Nanobody design against a Pseudomonas DUF2218 domain-containing protein

Target sequence: MFNCHADIAMTAPSRCLRRLCRHWSHKFQVRFDETSAHIPFDPAVCELLVIEGGLRATLQSPDRDELVELQAVVVDHLQRMAGEPLQVEWRE

Starting nanobody: QVQLQESGGGLVQAGGSLRLSCAASGGTLDILRMAWFRQAPGKAREFAAGIKVAIDIADYEDSVKGRFTISRDNAKNTMYLQMNSLKPEDTAVYYCAAELIGPNRYMRDESSYQYWGKGTQVTVSS

The site combines helical target residues, including Trp24, Lys27, Glu66, Glu69, Val73, His77 and Arg80, with the loop residues Phe28, Phe41 and Asp42. Numbering runs sequentially along each chain, without an antibody scheme. All structures and binding outcomes here are computed, and none has experimental support. Each design mutates the parent, the best binder so far.

Design 1. Aspartate 30 to proline, arginine 105 to glycine. In CDR1, Asp30 hydrogen-bonds to target His23 and His77. In CDR3, Arg105 bonds to the backbone of target Phe41 and Asp42 and forms a salt bridge with Glu66. With these mutations, the nanobody is predicted to bind worse. No reliable pose emerges, perhaps because neither replacement can make those polar links.

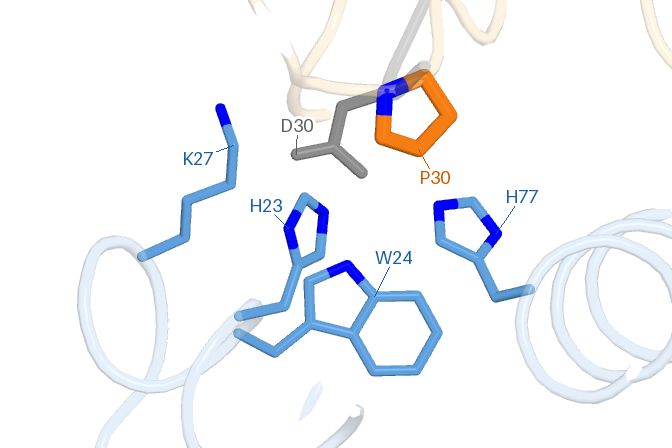
Aspartate 30 to proline near target His23 and His77, with the old side chain gray, the new one orange and target residues blue. The close-ups each come from a single predicted structure, whose polar contacts are dashed; the discussion ignores those that don't recur across predictions.

Design 2. Isoleucine 101 to proline, glycine 102 to alanine, both in CDR3. Ile101 rests against target Trp24, Phe28, Phe41 and Val73, while Gly102 grazes the two phenylalanines. The predicted change in binding is a decrease. The pose is uncertain; both mutations restrict the backbone and may distort the loop.

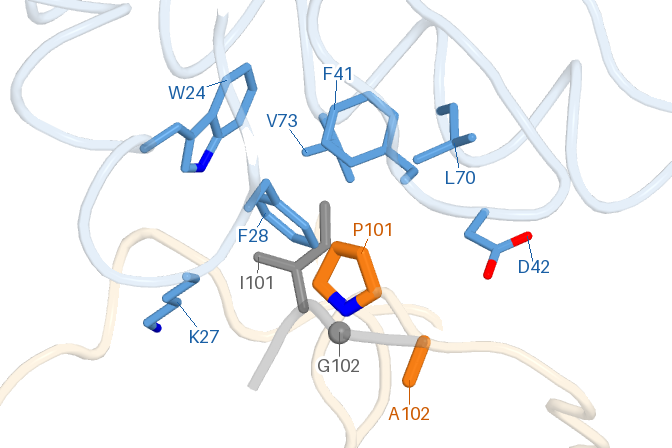
Isoleucine 101 to proline and glycine 102 to alanine near target Phe28 and Phe41.

Design 3. Isoleucine 101 to proline, arginine 105 to glycine. These residues supply CDR3's main hydrophobic and polar contacts, respectively. The computed verdict is detrimental. The binder cannot be placed reliably, plausibly because both footholds change at once.

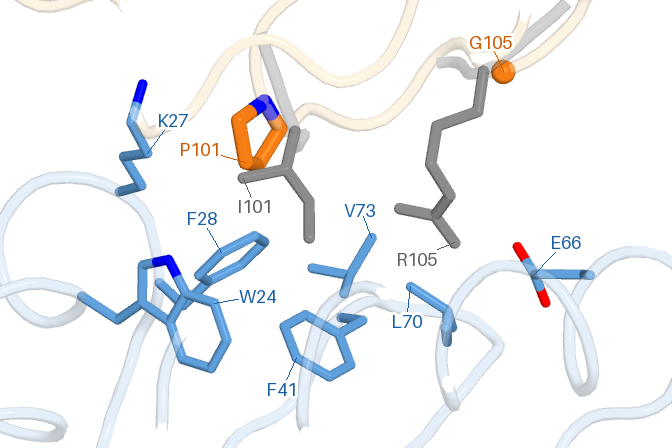
Isoleucine 101 to proline and arginine 105 to glycine near target Phe41 and Glu66.

Design 4. Proline 103 to lysine, arginine 105 to alanine. Pro103 brushes target Phe41 and Asp42, where Arg105 bonds. Binding is expected to fall relative to the parent. No dependable complex results, suggesting that a nearby lysine cannot stand in for the arginine.

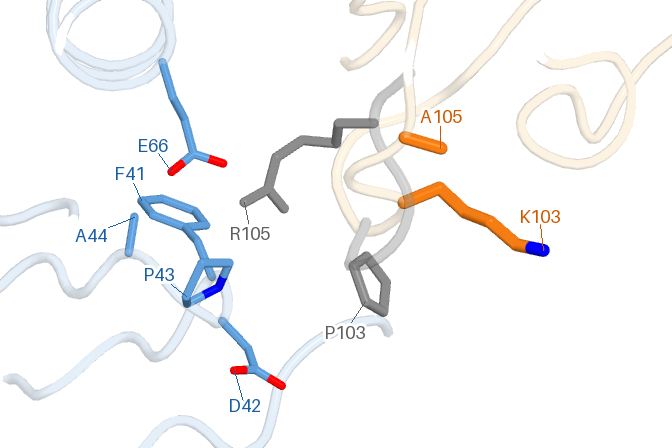
Proline 103 to lysine and arginine 105 to alanine near target Asp42 and Glu66.

Design 5. Leucine 29 to isoleucine, lysine 52 to arginine. Leu29 lies against target His77 and Arg80, and CDR2's Lys52 against Glu69. The nanobody is predicted to bind about as well, and the parent stays. Arg52 forms salt bridges with target Asp65 and Glu69, but Ile29 only skims Asp76 and Arg80, so gain and loss may cancel.

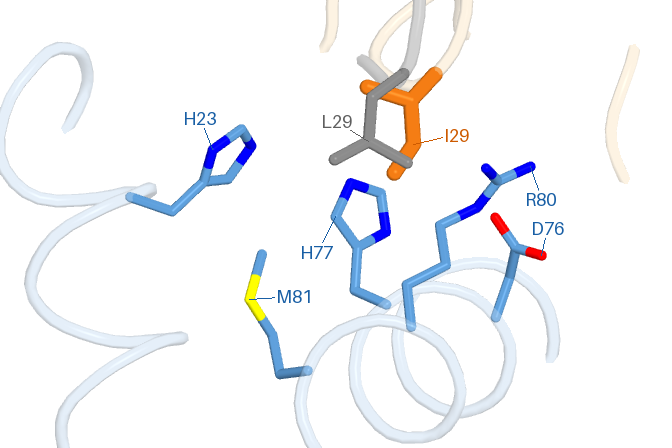
Leucine 29 to isoleucine near target His77 and Arg80.

Design 6. Aspartate 30 to alanine, isoleucine 101 to threonine. Asp30 bonds to the target histidines, and Ile101 meets its aromatic patch. Modelled binding decreases. The pose is unresolved, but alanine lacks the carboxylate, and polar threonine probably covers the patch poorly.

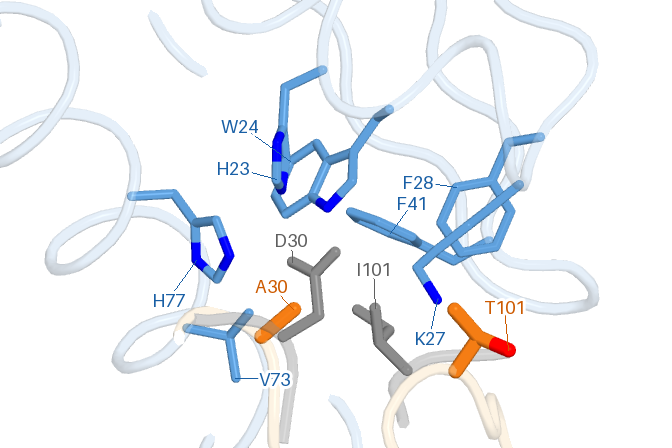
Aspartate 30 to alanine and isoleucine 101 to threonine near target His23 and Phe28.

Design 7. Proline 103 to isoleucine, arginine 105 to tyrosine. Both original residues face the target's Phe41–Asp42 loop. The pair is predicted to be detrimental. No convincing pose appears; tyrosine keeps bulk but lacks the charge to pair with target Glu66, which may matter.

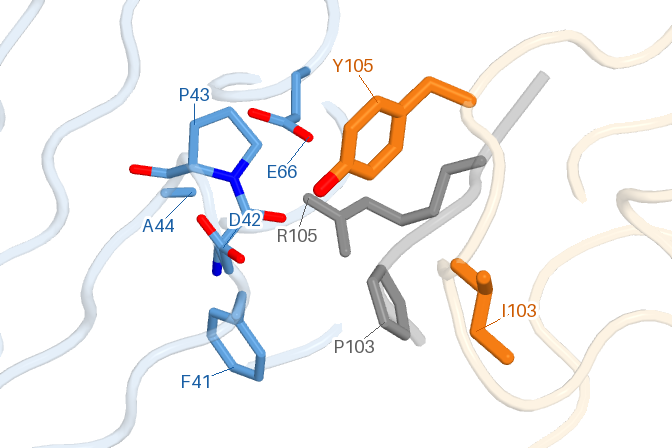
Proline 103 to isoleucine and arginine 105 to tyrosine near target Phe41 and Glu66.

Design 8. Leucine 29 to methionine, arginine 33 to histidine, both in CDR1. Leu29 contacts target His77 and Arg80, and Arg33 forms a salt bridge with Glu69. Binding is expected to rise greatly, and this becomes the parent. Met29 additionally reaches target His23 and Met81. His33 hydrogen-bonds to Glu69, whose salt bridge passes to binder Lys52. Flexible methionine may fit better, or the rearranged pairing may help.

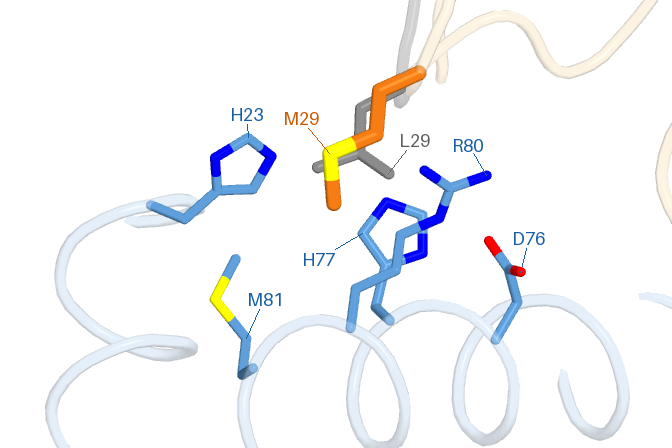
Leucine 29 to methionine near target His23, His77 and Met81.

Design 9. Lysine 52 to asparagine, alanine 54 to isoleucine, both in CDR2. Lys52 pairs with target Glu69, and Ala54 sits against Ala72. The nanobody is predicted to bind far worse. Its placement is uncertain; lost charge, crowding against the helix or both could be responsible.

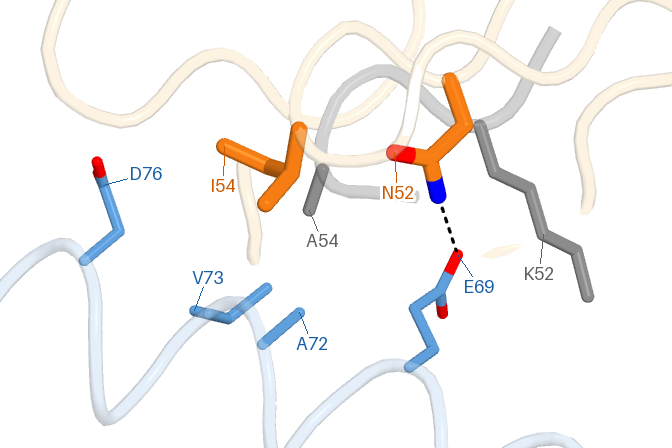
Lysine 52 to asparagine and alanine 54 to isoleucine near target Glu69 and Ala72.

Design 10. Glycine 102 to leucine, arginine 105 to glycine. Gly102 just reaches target Phe28, while Arg105 ties the Phe41 loop to Glu66. The predicted change is a large decrease. No trustworthy pose remains, and added hydrophobic bulk seemingly cannot replace the arginine's bonds.

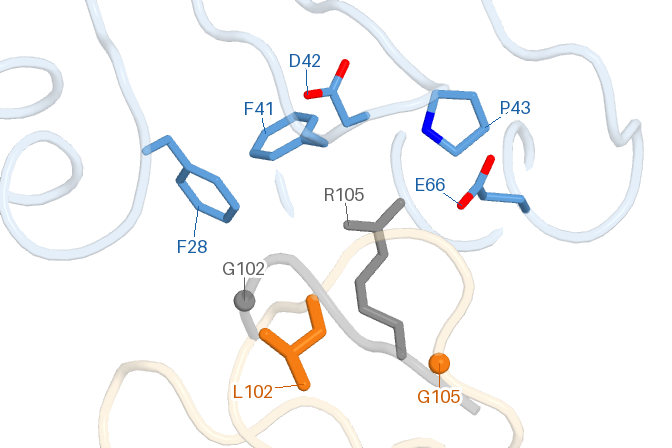
Glycine 102 to leucine and arginine 105 to glycine near target Phe28 and Glu66.

Design 11. Leucine 32 to proline, isoleucine 101 to tyrosine. Leu32 leans on target Glu69, and Ile101 on Phe28 and Phe41. The computed verdict is strongly detrimental. The complex is poorly defined. Proline may bend CDR1, so this says little about aromatic residues at 101.

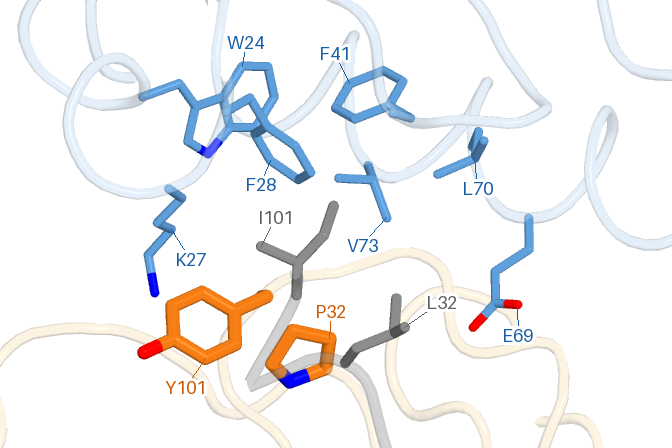
Leucine 32 to proline and isoleucine 101 to tyrosine near target Glu69 and Phe41.

Design 12. Isoleucine 57 to serine in CDR2, tyrosine 106 to arginine in CDR3. Neither original residue touches the target consistently. Binding is expected to increase, making this the parent. The replacements also lack lasting contacts. Binder Ile101 gains target Lys27, while Met29 loses His77 and Lys52 its salt bridge. These shifts do not explain the improvement.

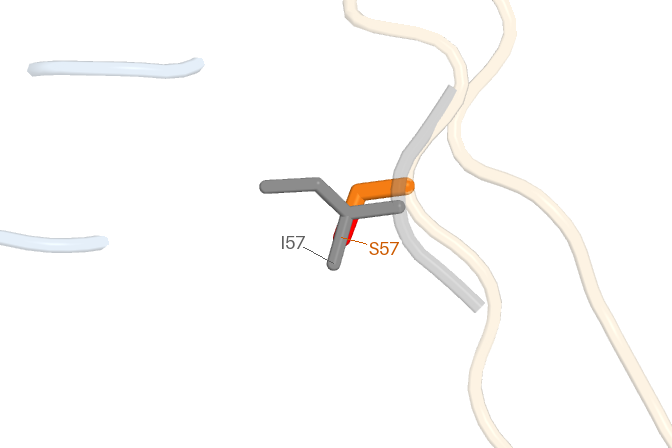
Isoleucine 57 to serine, with no target residue near enough to draw.

Design 13. Aspartate 30 to tyrosine, alanine 54 to leucine. Asp30 bonds to target His23 and His77, and Ala54 meets Ala72. The nanobody is predicted to bind worse. Tyr30 touches both histidines without hydrogen bonds, Leu54 extends to target Val73 and Asp76, and binder Ile101 trades Lys27 and Phe41 for Val73. The added packing and a restored Lys52 salt bridge apparently fail to compensate.

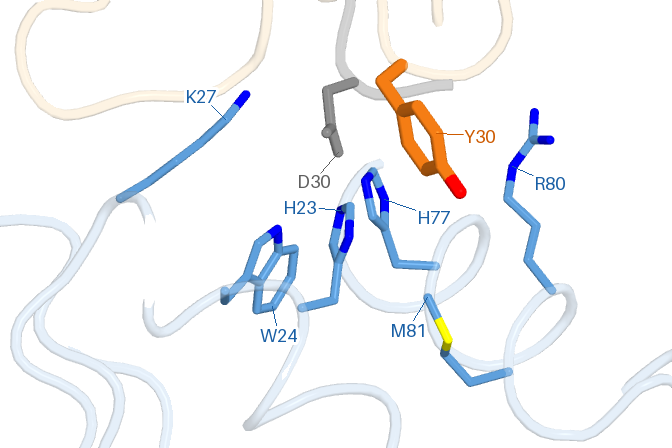
Aspartate 30 to tyrosine near target His23 and His77.

Design 14. Aspartate 30 to valine, leucine 32 to isoleucine. Asp30 holds the same histidines, and Leu32 rests on target Glu69. Modelled binding drops sharply. Val30 lies against target Asp76 instead, Ile32 only grazes Glu69 and Val73, and binder Ile55 moves from Glu69 to Asp65 and Val68. The nanobody seems to slide along the helix.

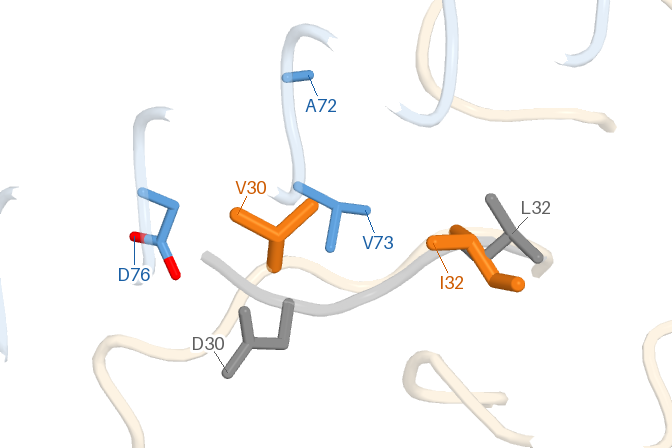
Aspartate 30 to valine and leucine 32 to isoleucine near target Val73 and Asp76.

Design 15. Proline 103 to glycine, arginine 105 to glycine. Pro103 lightly touches target Lys27, Phe28, Phe41 and Asp42, beside Arg105's bonds. The pair is predicted to be highly detrimental. Neither glycine holds the target, despite extra CDR1 contacts. CDR3 probably loses both rigidity and its polar anchor.

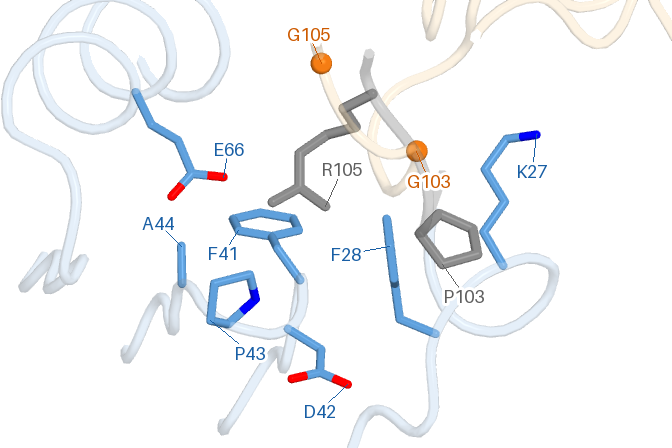
Proline 103 and arginine 105 to glycine near target Phe41, Asp42 and Glu66.

Design 16. Isoleucine 55 to leucine, arginine 105 to serine. Ile55 contacts target Glu69, and Arg105 engages Phe41, Asp42 and Glu66. Binding is expected to fall far below the parent's. Leu55 keeps Glu69 and adds Val68, whereas Ser105 makes no lasting contact. Arginine's loss is the likelier cause, even though binder Asn104 gains a backbone bond to target Asp42.

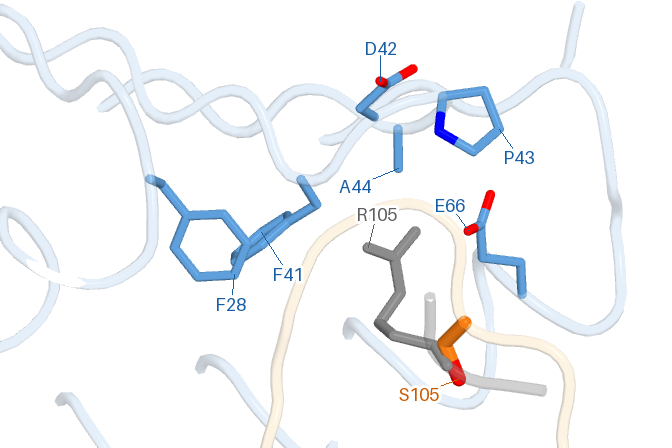
Arginine 105 to serine near target Phe41, Asp42 and Glu66.

Design 17. Leucine 32 to phenylalanine, leucine 100 to valine. Leu32 meets target Glu69, and CDR3's Leu100 skims Lys27. The nanobody is predicted to bind much worse. Phe32 adds target Val73 and Val100 still skims Lys27, but binder Asp30 loses its His77 bond and Ile101 leaves Lys27 and Phe28. The ring may push neighboring residues away.

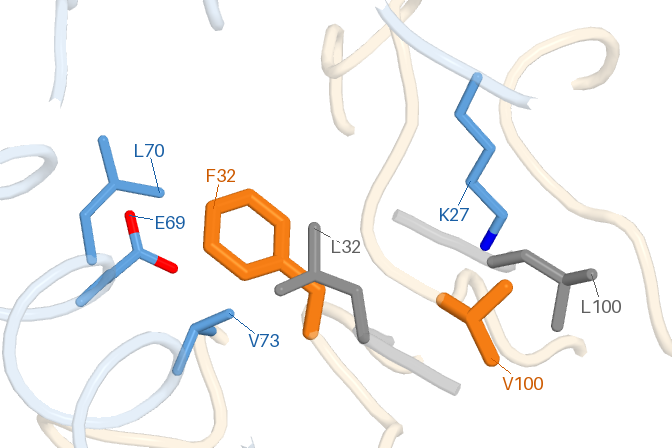
Leucine 32 to phenylalanine and leucine 100 to valine near target Lys27 and Val73.

Design 18. Methionine 29 to aspartate, isoleucine 101 to tryptophan. Met29 rests on target Arg80, and Ile101 on Lys27, Phe28 and Phe41. The predicted change is an increase, and both mutations are kept. Trp101 retains those partners, adds target Trp24, Leu70, Val73 and His77, and bonds to Lys27 through its backbone. Asp29 only brushes Arg80; binder Asp30 loses its His77 bond and Leu32 leaves Glu69. The broad indole plausibly fills the hydrophobic patch, though its effect is not isolated.

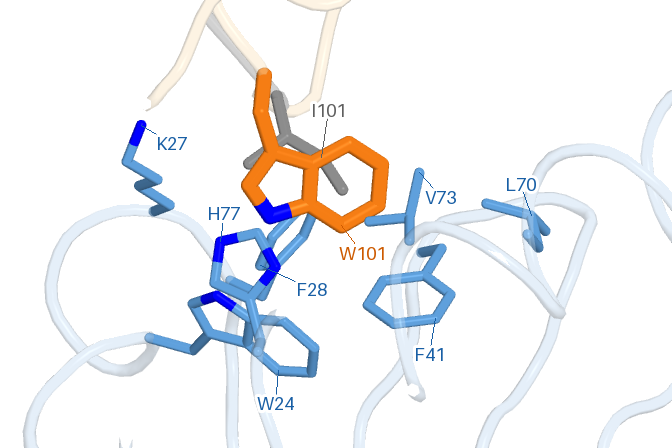
Isoleucine 101 to tryptophan among target Trp24, Phe28, Phe41 and Val73.

Design 18 is the best overall, with a confident modelled interface and far better predicted binding than the start. It carries Asp29, His33, Ser57, Trp101 and Arg106.

Final nanobody: QVQLQESGGGLVQAGGSLRLSCAASGGTDDILHMAWFRQAPGKAREFAAGIKVAIDSADYEDSVKGRFTISRDNAKNTMYLQMNSLKPEDTAVYYCAAELWGPNRRMRDESSYQYWGKGTQVTVSS

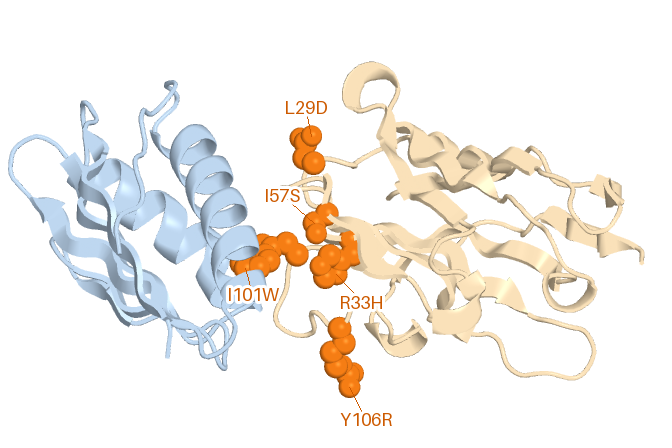
The final complex, target pale blue and binder pale orange, with side chains that differ from the start as orange spheres.

For this target, the predictions favor a broad hydrophobic side chain, tryptophan, at binder position 101 against target Trp24, Phe28, Phe41, Leu70 and Val73, with Pro103 resting on Phe28. They favor arginine at 105, long and charged enough to engage both Glu66 and the Phe41 backbone. Binder Asp30 supplies a carboxylate that ends up paired with target Arg80, while His33 hydrogen-bonds to Glu69 and Lys52 and Ile55 pack against it. The predictions disfavor replacing Arg105, Asp30 or Leu32, enlarging Gly102 or Ala54, and adding prolines to the contact loops. Because every design changes a pair of residues, these preferences remain inferences.